# Shaping a minibinder for a bacterial YbjN domain-containing protein

Target, a bacterial YbjN domain-containing protein: MKTILSVLEDFFQNDDWNYVRLEDTTILNTAFQGQNGRYECFAQAREQQHQCVFYSVSPLKVPPEKRHVVMEFITRANYGMVVGNFELDLSDGEVRYKTSLDVEDVDFTPTMVRNLVYPNLLIMDRYFPGVMRVVYGGLTAEEAIQEIER

Starting binder, 73 residues: NKILTKKEMAEKILITLIYRAHQLGLSDNLPKIIDDFFEQFPELVKSKEEAREVWDYVVEKAKTKEDLIKLIQ

The predicted pose of the binder on its target:
């Protein structure tokens, strides 16, 4: 029986990604060079739960004093997103985008992996400049969203 | 995309941040951005010596905006 991990590996190999499997896990670690940033990525096979999860991680953690304005920024960005969402870890300022899929009783395919991966990266890369504008550029969350979504 | 060492990954991330900071009009904030980067990602840069090596590479390779563009492609 094909595992979620094997389908993930099929996708990354066939799409010519360089990746490593994190030791003693079902997590693949890789990176993506976007136009606006370079994002560390994690693809996780939750075999027992029948879930596939993909994360792209912002290359900057949010300083404590800017976490509340970034919280508003991602709340505004998330509203209306169909595939995935931004998350902010308030304890360390990490921003990530998460896409995931429940594949219980599904014939899980590399195409489904592609559809978790590329929309994730596109959205992270689209919005990351807004994180920089809010954290360092003095924009409000609303101003930064308006610049991105106009 | 070849697999990069943690140090090489830090270099590419930093170059991209510097380029984007310039494009966004945040050049005056670069010292803060750089300090935050090195302070916040110890898994990429484990020591002051590694941070200096990453910085020296970026400074040597990216003397102009045009150099930065070439390095992130």
């Amino acid at each position: 029986m094909k595992t979620i991990l094997s389908v993930l590996e099929d996708f990354f190999q066939n799409d010519d990604w360089n990746y490593v499997r994190l030791e003693d896990t079902t997590i693949l670690n890789t990176a993506f060079q976007g136009q606006n940033g370079r994002y560390e990525c994690f693809a996780q096979a939750r075999e027992q739960q029948h879930q596939c999860v993909f994360y792209s991680v912002s290359p900057l953690k949010v300083p404590p004093e800017k976490r509340h304005v970034v919280m508003e920024f991602i709340t505004r960005a998330n509203y209306g997103m169909v595939v995935g969402n931004f998350e902010l870890d308030l304890s360390d300022g990490e921003v990530r985008y998460k896409t995931s899929l429940d594949v219980e009783d599904v014939d899980f395919t590399p195409t489904m992996v592609r559809n978790l991966v590329y929309p994730n990266l596109l959205i992270m890369d689209r919005y990351f400049p807004g994180v920089m504008r809010v954290v360092y550029g003095g924009l409000t969350a609303e101003e930064a969203i308006q610049e991105i979504e106009r | 995309n070849k697999i990069l060492t943690k140090k090489e990954m830090a270099e590419k991330i930093l170059i991209t941040l510097i380029y984007r900071a310039h494009q966004l009009g945040l050049s005056d904030n670069l010292p803060k951005i750089i300090d935050d980067f090195f302070e916040q990602f110890p898994e990429l840069v484990k020591s002051k010596e590694e941070a200096r090596e990453v910085w020296d590479y970026v400074v040597e390779k990216a003397k102009t905006k045009e150099d930065l563009i070439k390095l992130i492609q």

The site spans target helices (Glu65, Phe128, Pro129, Met132, Arg133, Tyr136), strands (Ala31, Gln33, Arg38) and loops, including Gly34 to Gly37 and Pro59 to Pro63.

Every structure and outcome here is computed, and no affinity is measured. Each step puts mutations into the reference, meaning the best binder so far, and compares the two.

## Binder helices and connecting loops

Q: The starting binder has no reliable pose, so its contacts are unknown. What does L26M/I33S, in a loop and helix 2, do?

A: Predicted affinity falls. The pose remains uncertain, so contacts offer no explanation.

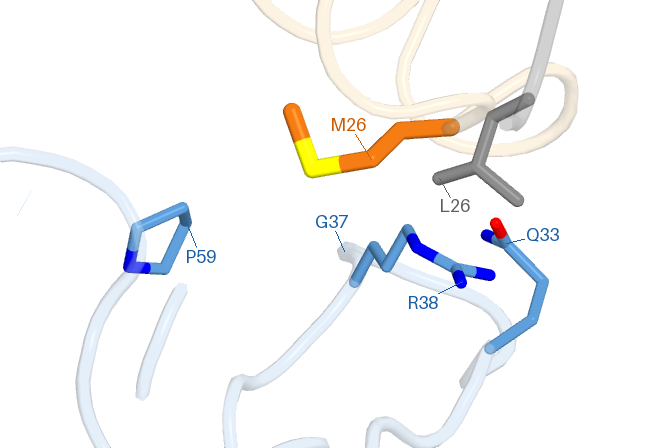
L26M near target Gln33, Gly37, Arg38 and Pro59, with the old binder overlaid on the new pose; close-ups show old side chains gray, new ones orange and target residues blue. The close-ups each come from a single predicted structure, whose polar contacts are dashed; the text follows the consensus of the predictions, so the two can differ.

Q: I33E/F41A puts a charge in helix 2 and removes a loop's aromatic ring, both without known partners. How does it fare?

A: It is a poorer predicted binder, again without a dependable pose. Losing two hydrophobic side chains might weaken the binder's own packing.

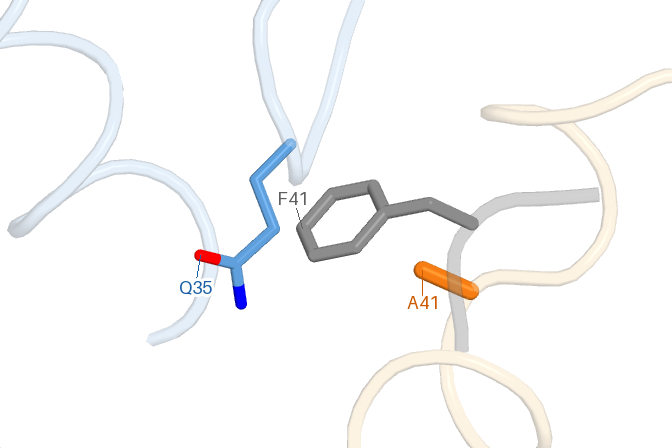
F41A near target Gln35, with the old binder overlaid on the new pose.

Q: What about L24D/F37P, in helices 1 and 2 of the same unplaced binder?

A: It scores below the reference and cannot be placed reliably either. Proline tends to disrupt helices, which may contribute.

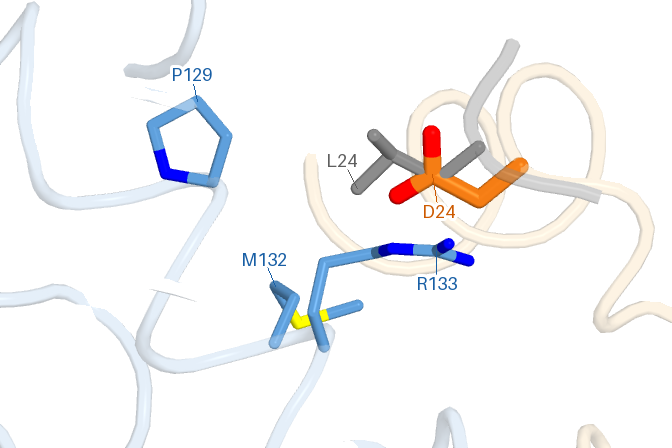
L24D with target Pro129, Met132 and Arg133.

Q: L26Y/Q40K adds a ring to a loop and a positive charge to helix 2, where contacts are still unknown. What follows?

A: Predicted affinity falls, and no trustworthy pose emerges to show why.

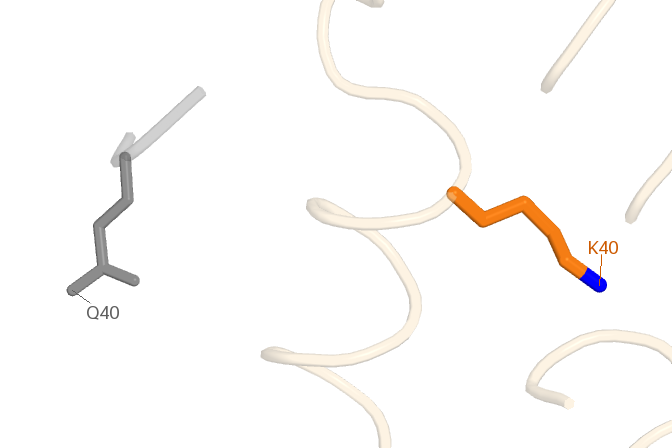
Q40K, with the old binder overlaid on the new pose and no target residue close enough to draw.

Q: R20L/K65Y replaces two positive residues with no established contacts, in helices 1 and 4. What happens?

A: Predicted affinity rises sharply, and this becomes the reference. A confident pose appears, with Leu20 against target Asn36, Phe128 and Pro129. Binder Tyr65 rests on target Gly34 and Gln35 and hydrogen-bonds to the Gly34 backbone. Leucine probably suits this largely nonpolar patch better than arginine, though neither mutation is tested alone.

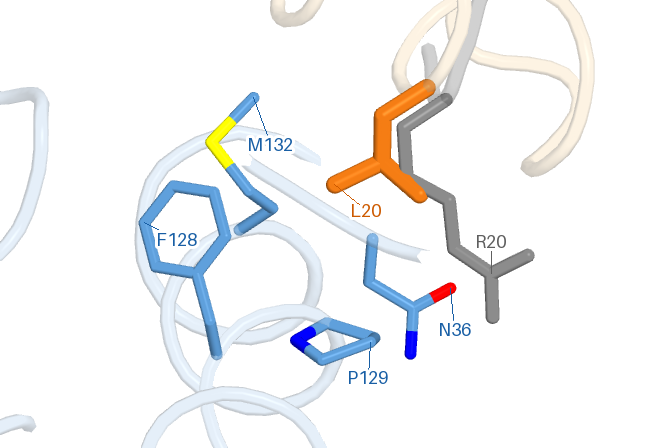
R20L with target Asn36, Phe128, Pro129 and Met132.

## The target's helical face and its neighbors

Q: Binder Leu24 lies against target Pro129 and Arg133, while binder Asp36 hydrogen-bonds to target Tyr136. What does L24Q/D36E do?

A: It scores far below the reference. Glu36 keeps the hydrogen bond, but Gln24 loses Pro129, suggesting that a polar side chain covers this surface less well.

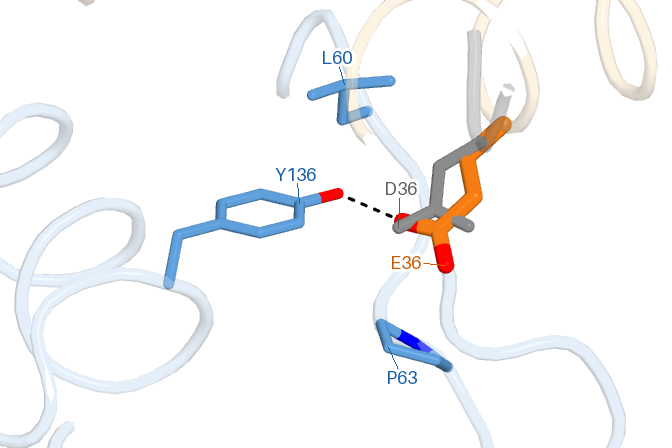
D36E with target Leu60, Pro63 and Tyr136.

Q: In helix 1, Ile13 touches target Arg38 and Pro59, and Leu20 touches target Asn36, Phe128 and Pro129. How does I13N/L20I compare?

A: Predicted affinity falls. Asn13 keeps only Arg38, Ile20 keeps only Asn36, and binder Tyr65 leaves target Gly34. Asparagine's polarity and isoleucine's branching near the backbone may both cost nonpolar contact.

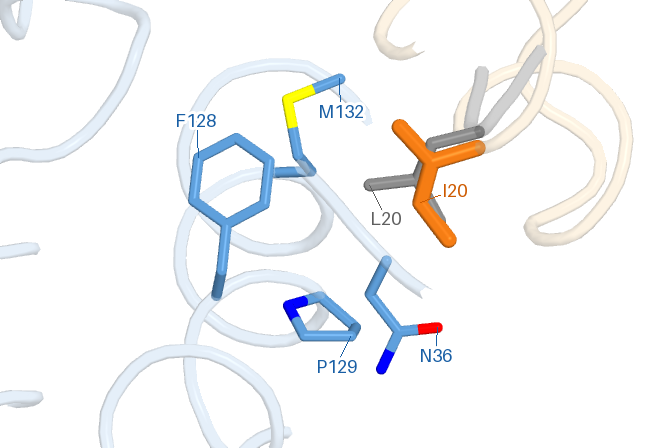
L20I with target Asn36, Phe128, Pro129 and Met132.

Q: Binder Gln40 hydrogen-bonds to the backbone of target Pro59 and Lys61, and Leu24 covers target Pro129 and Arg133. What comes of L24T/Q40L?

A: The result is a much poorer predicted binder. Leu40 touches target Lys61 and Pro63, but its side chain cannot form hydrogen bonds. Thr24 has only a backbone bond to Arg133. These losses probably outweigh a new salt bridge between binder Lys6 and target Glu40.

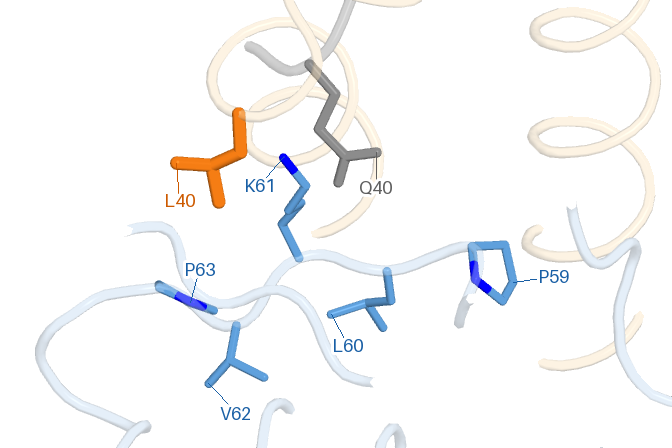
Q40L with target Pro59, Leu60, Lys61, Val62 and Pro63.

Q: Binder Lys12 sits against the like-charged target Arg38, and Ile33 meets target Met132 and Tyr136. What is the effect of K12W/I33M?

A: Predicted affinity falls steeply. Both new residues keep the old partners, and the like-charge pairing disappears. However, binder Gln40 and Tyr65 lose their bonds to target Pro59 and Gly34, so the altered shapes may shift the binder.

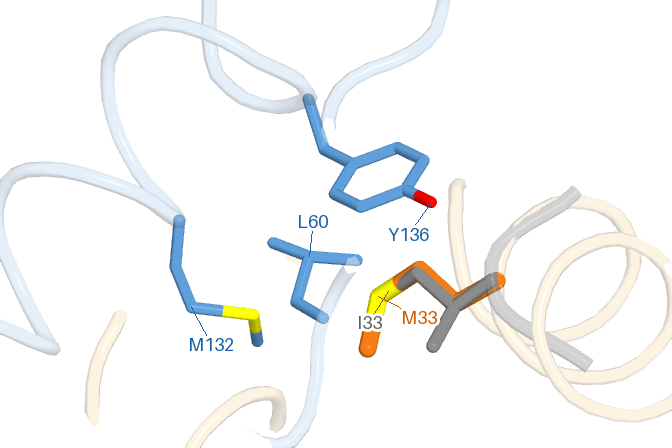
I33M with target Leu60, Met132 and Tyr136.

Q: Binder Lys32 forms a salt bridge with target Glu65 and leans on target Tyr136, which Ile33 also touches. Where does K32Y/I33T land?

A: It scores far below the reference, and the pose becomes unreliable. Removing the charge and a nonpolar contact together may unsettle helix 2.

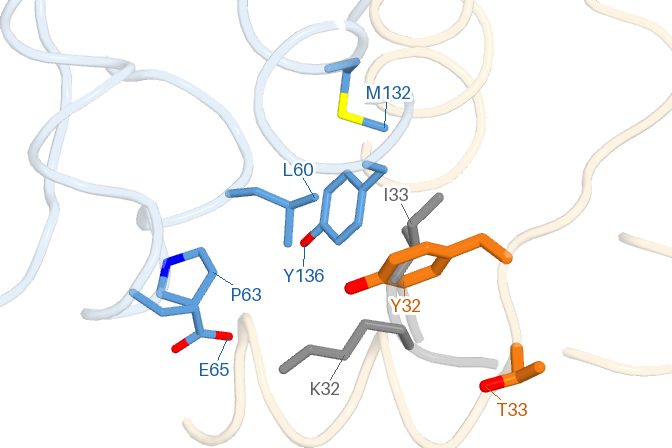
K32Y/I33T overlaid on the earlier pose, with target Leu60, Pro63, Glu65, Met132 and Tyr136.

Q: Binder Thr16 hydrogen-bonds to target Gln33 and touches Gly37, a turn away from Leu20 on the target's Phe128 patch. What does T16S/L20M bring?

A: Predicted affinity falls a long way. Ser16 bonds to the target's Arg38 backbone instead of Gln33. Met20 reaches target Met132 but gives up Phe128 and Pro129. Isoleucine lost the same pair, so leucine's shape seems to matter beyond its hydrophobicity.

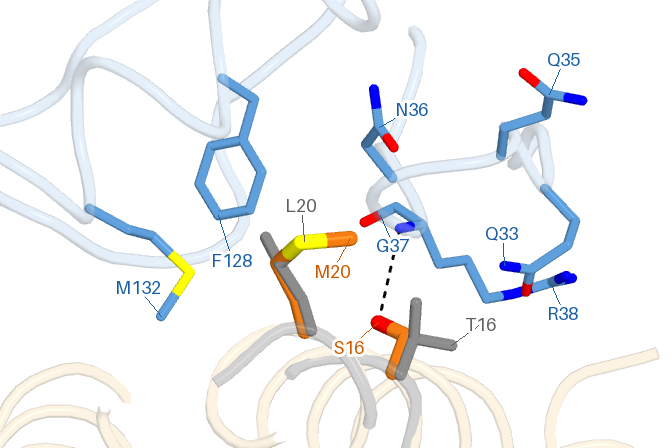
T16S/L20M with target Gln33, Gln35, Asn36, Gly37, Arg38, Phe128 and Met132.

## The rim and the positions around it

Q: Binder Leu4, in a loop, has no lasting target contact, and binder Tyr19 only grazes target Gln35. What about L4A/Y19N?

A: This is a poorer predicted binder. Neither new residue holds a contact, while binder Met9 and Tyr65 leave target Glu40 and Gly34. The larger originals may support the binder's shape.

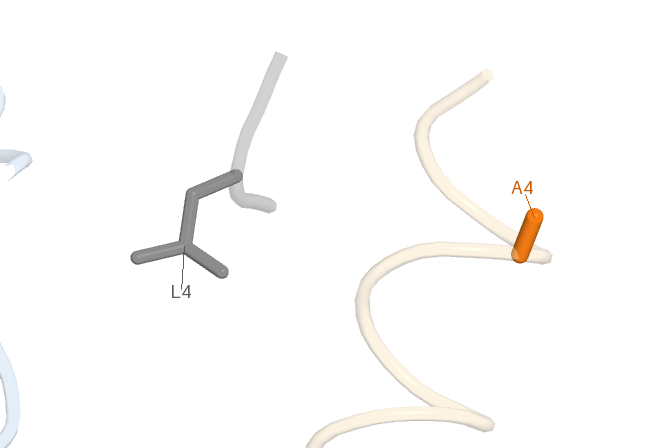
L4A, with the old binder overlaid on the new pose and no target residue close enough to draw.

Q: Binder Met9 rests on target Glu40, and Glu53, in helix 3, has no regular partner on the target. How does M9E/E53K fare?

A: It scores above the reference and replaces it. Glu9 forms a salt bridge with target Arg38, while Lys53 makes no stable contact. The charge pair is the likelier cause, though it is not isolated. The gain comes despite binder Tyr65 losing its hydrogen bond and Ile69 leaving target Gln33.

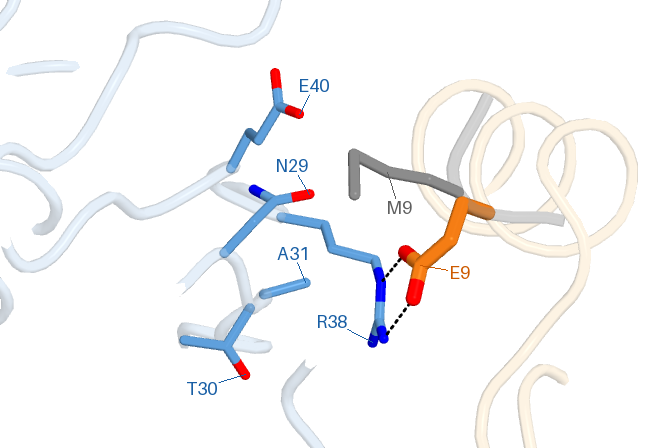
M9E with target Asn29, Thr30, Ala31, Arg38 and Glu40.

Q: Binder Leu17 nestles against target Pro59, Leu60, Phe128 and Met132, and Asp36 bonds to target Tyr136. What does L17Y/D36F do?

A: Predicted affinity falls heavily. Tyr17 gains a hydrogen bond to Tyr136 but loses Pro59. Phe36 only brushes Tyr136, and binder Lys32 no longer rests on it. Two added rings may crowd this region.

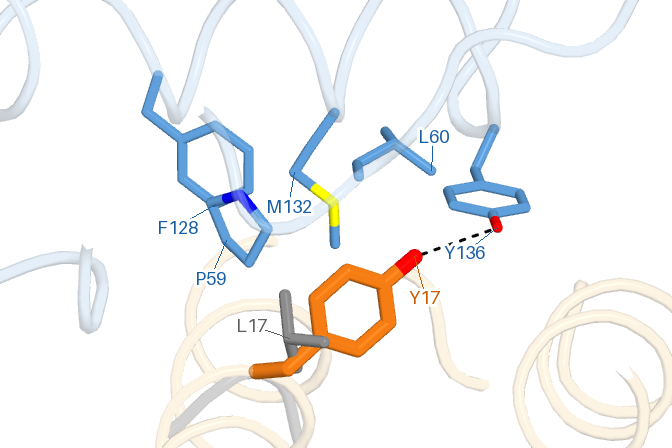
L17Y with target Pro59, Leu60, Phe128, Met132 and Tyr136.

Q: The backbone of binder Lys2 bonds to target Asn18, and binder Phe37 skims target Leu60. What follows from K2R/F37L?

A: It is a better predicted binder and becomes the reference. Arg2 only grazes Asn18, and Leu37 has no lasting contact, so their own contacts do not explain the gain. Binder Tyr65 regains its bond to target Gly34, perhaps through a small shift in position.

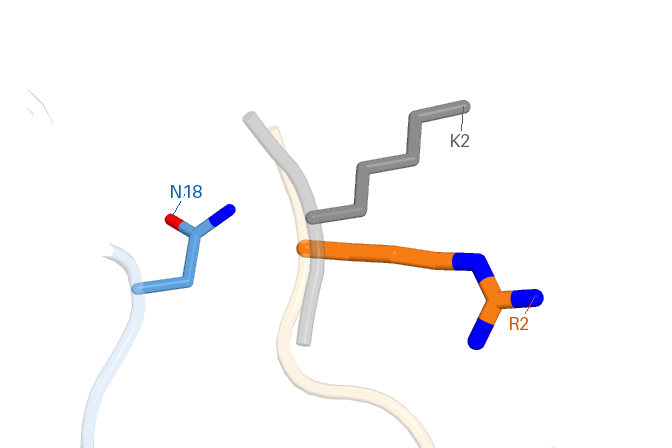
K2R with target Asn18.

Q: Neither Pro42, in a binder loop, nor Val58, in helix 3, regularly touches the target. What is the result of P42S/V58T?

A: It scores far below the reference. The new residues also stay clear, yet binder Lys32 loses its salt bridge and Tyr65 its hydrogen bond. A looser loop or a more polar helix might disturb the fold that positions them.

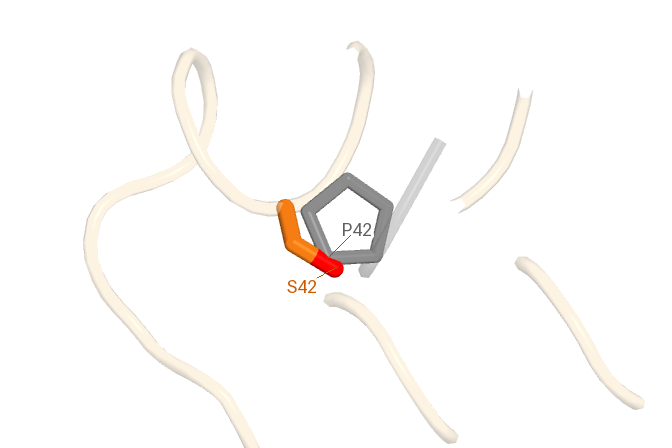
P42S, with no target residue close enough to draw.

Q: Binder Asp28, in a loop, and Arg52, in helix 3, also lack persistent target contacts. How does D28G/R52K compare?

A: Predicted affinity is essentially unchanged, and the reference stays. Neither replacement engages the target, though binder Lys32 now touches target Pro63. These positions appear to tolerate this pair.

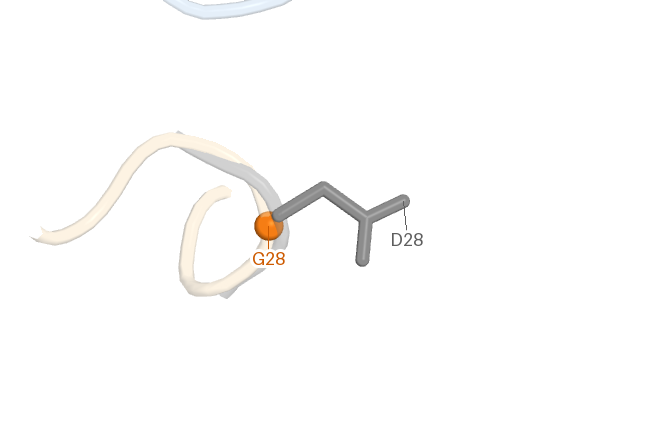
D28G, with no target residue close enough to draw.

## Around target Met132, Tyr136 and Gln33

Q: In the reference, Leu24 covers target Pro129, Met132 and Arg133, and Ile33 touches target Tyr136. What does L24M/I33Y do?

A: It makes a much poorer predicted binder. Met24 keeps its partners and adds a backbone bond to Arg133, while Tyr33 also reaches target Leu60 and Met132. But binder Leu17 loses Met132 and Leu20 loses Pro129, so the additions may displace helix 1.

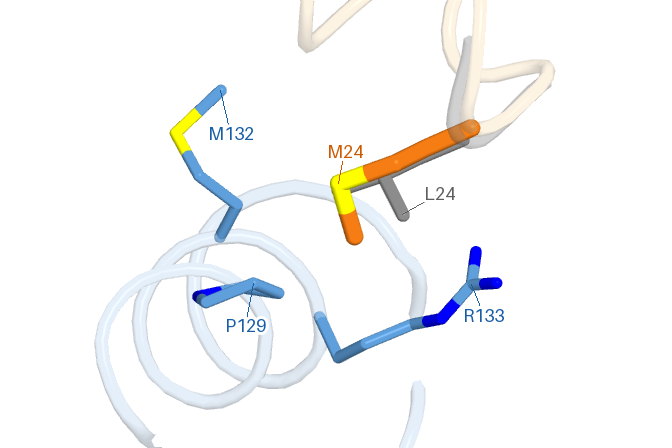
L24M with target Pro129, Met132 and Arg133.

Q: Thr16 bonds to target Gln33, and Lys32 pairs with target Glu65. What happens with T16H/K32P?

A: Predicted affinity falls sharply. His16 keeps the Gln33 bond and adds contacts along target Gln35 to Gly37. Pro32 loses the salt bridge, scarcely reaches target Tyr136 and may distort helix 2, making it the likelier cause.

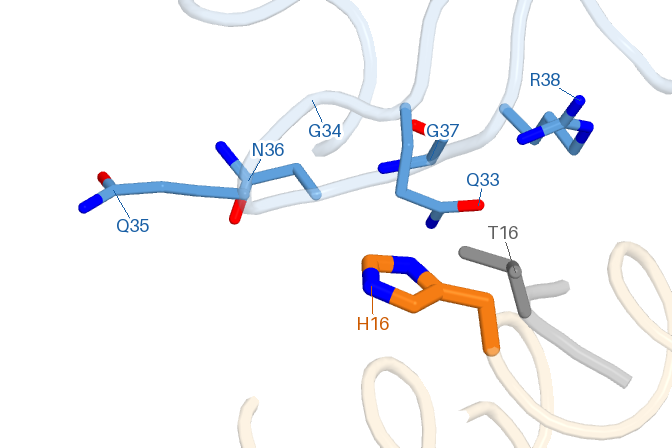
T16H with target Gln33, Gly34, Gln35, Asn36, Gly37 and Arg38.

## What the target asks of a binder

The best design carries K2R/M9E/R20L/F37L/E53K/K65Y and scores far above the start, with a confident predicted interface.

Final sequence: NRILTKKEEAEKILITLIYLAHQLGLSDNLPKIIDDLFEQFPELVKSKEEARKVWDYVVEKAKTYEDLIKLIQ

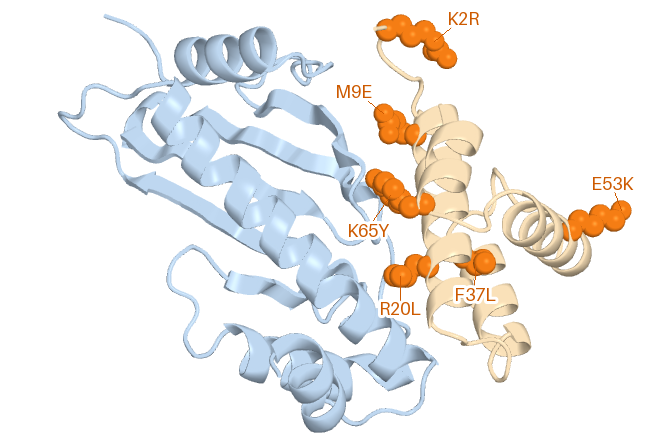
The final complex, with the target pale blue, the binder pale orange and side chains that differ from the start as orange spheres.

The predictions favor a nonpolar stripe along binder helix 1: Ile13 on target Arg38 and Pro59, and leucines at 17, 20 and 24 across target Phe128, Pro129 and Met132. Binder Leu26 and Ile33 extend that cover to target Tyr136.

Around this center, they favor matched polar partners: binder Glu9 with target Arg38, Lys32 with target Glu65, Thr16 with target Gln33, Asp36 with target Tyr136, and Gln40 with the target's Pro59 and Lys61 backbone. On helix 4, Tyr65 lies on target Gly34 and Gln35, while Ile69 and Ile72 meet target Gln33.

Because mutations come in pairs, these preferences are inferences. The predictions argue against polar or bulkier replacements in the nonpolar center, reshaping Leu20, removing the charge at binder position 32 and placing proline in helix 2. They also favor keeping binder Pro42 and Val58, a reminder that residues away from the target can still matter.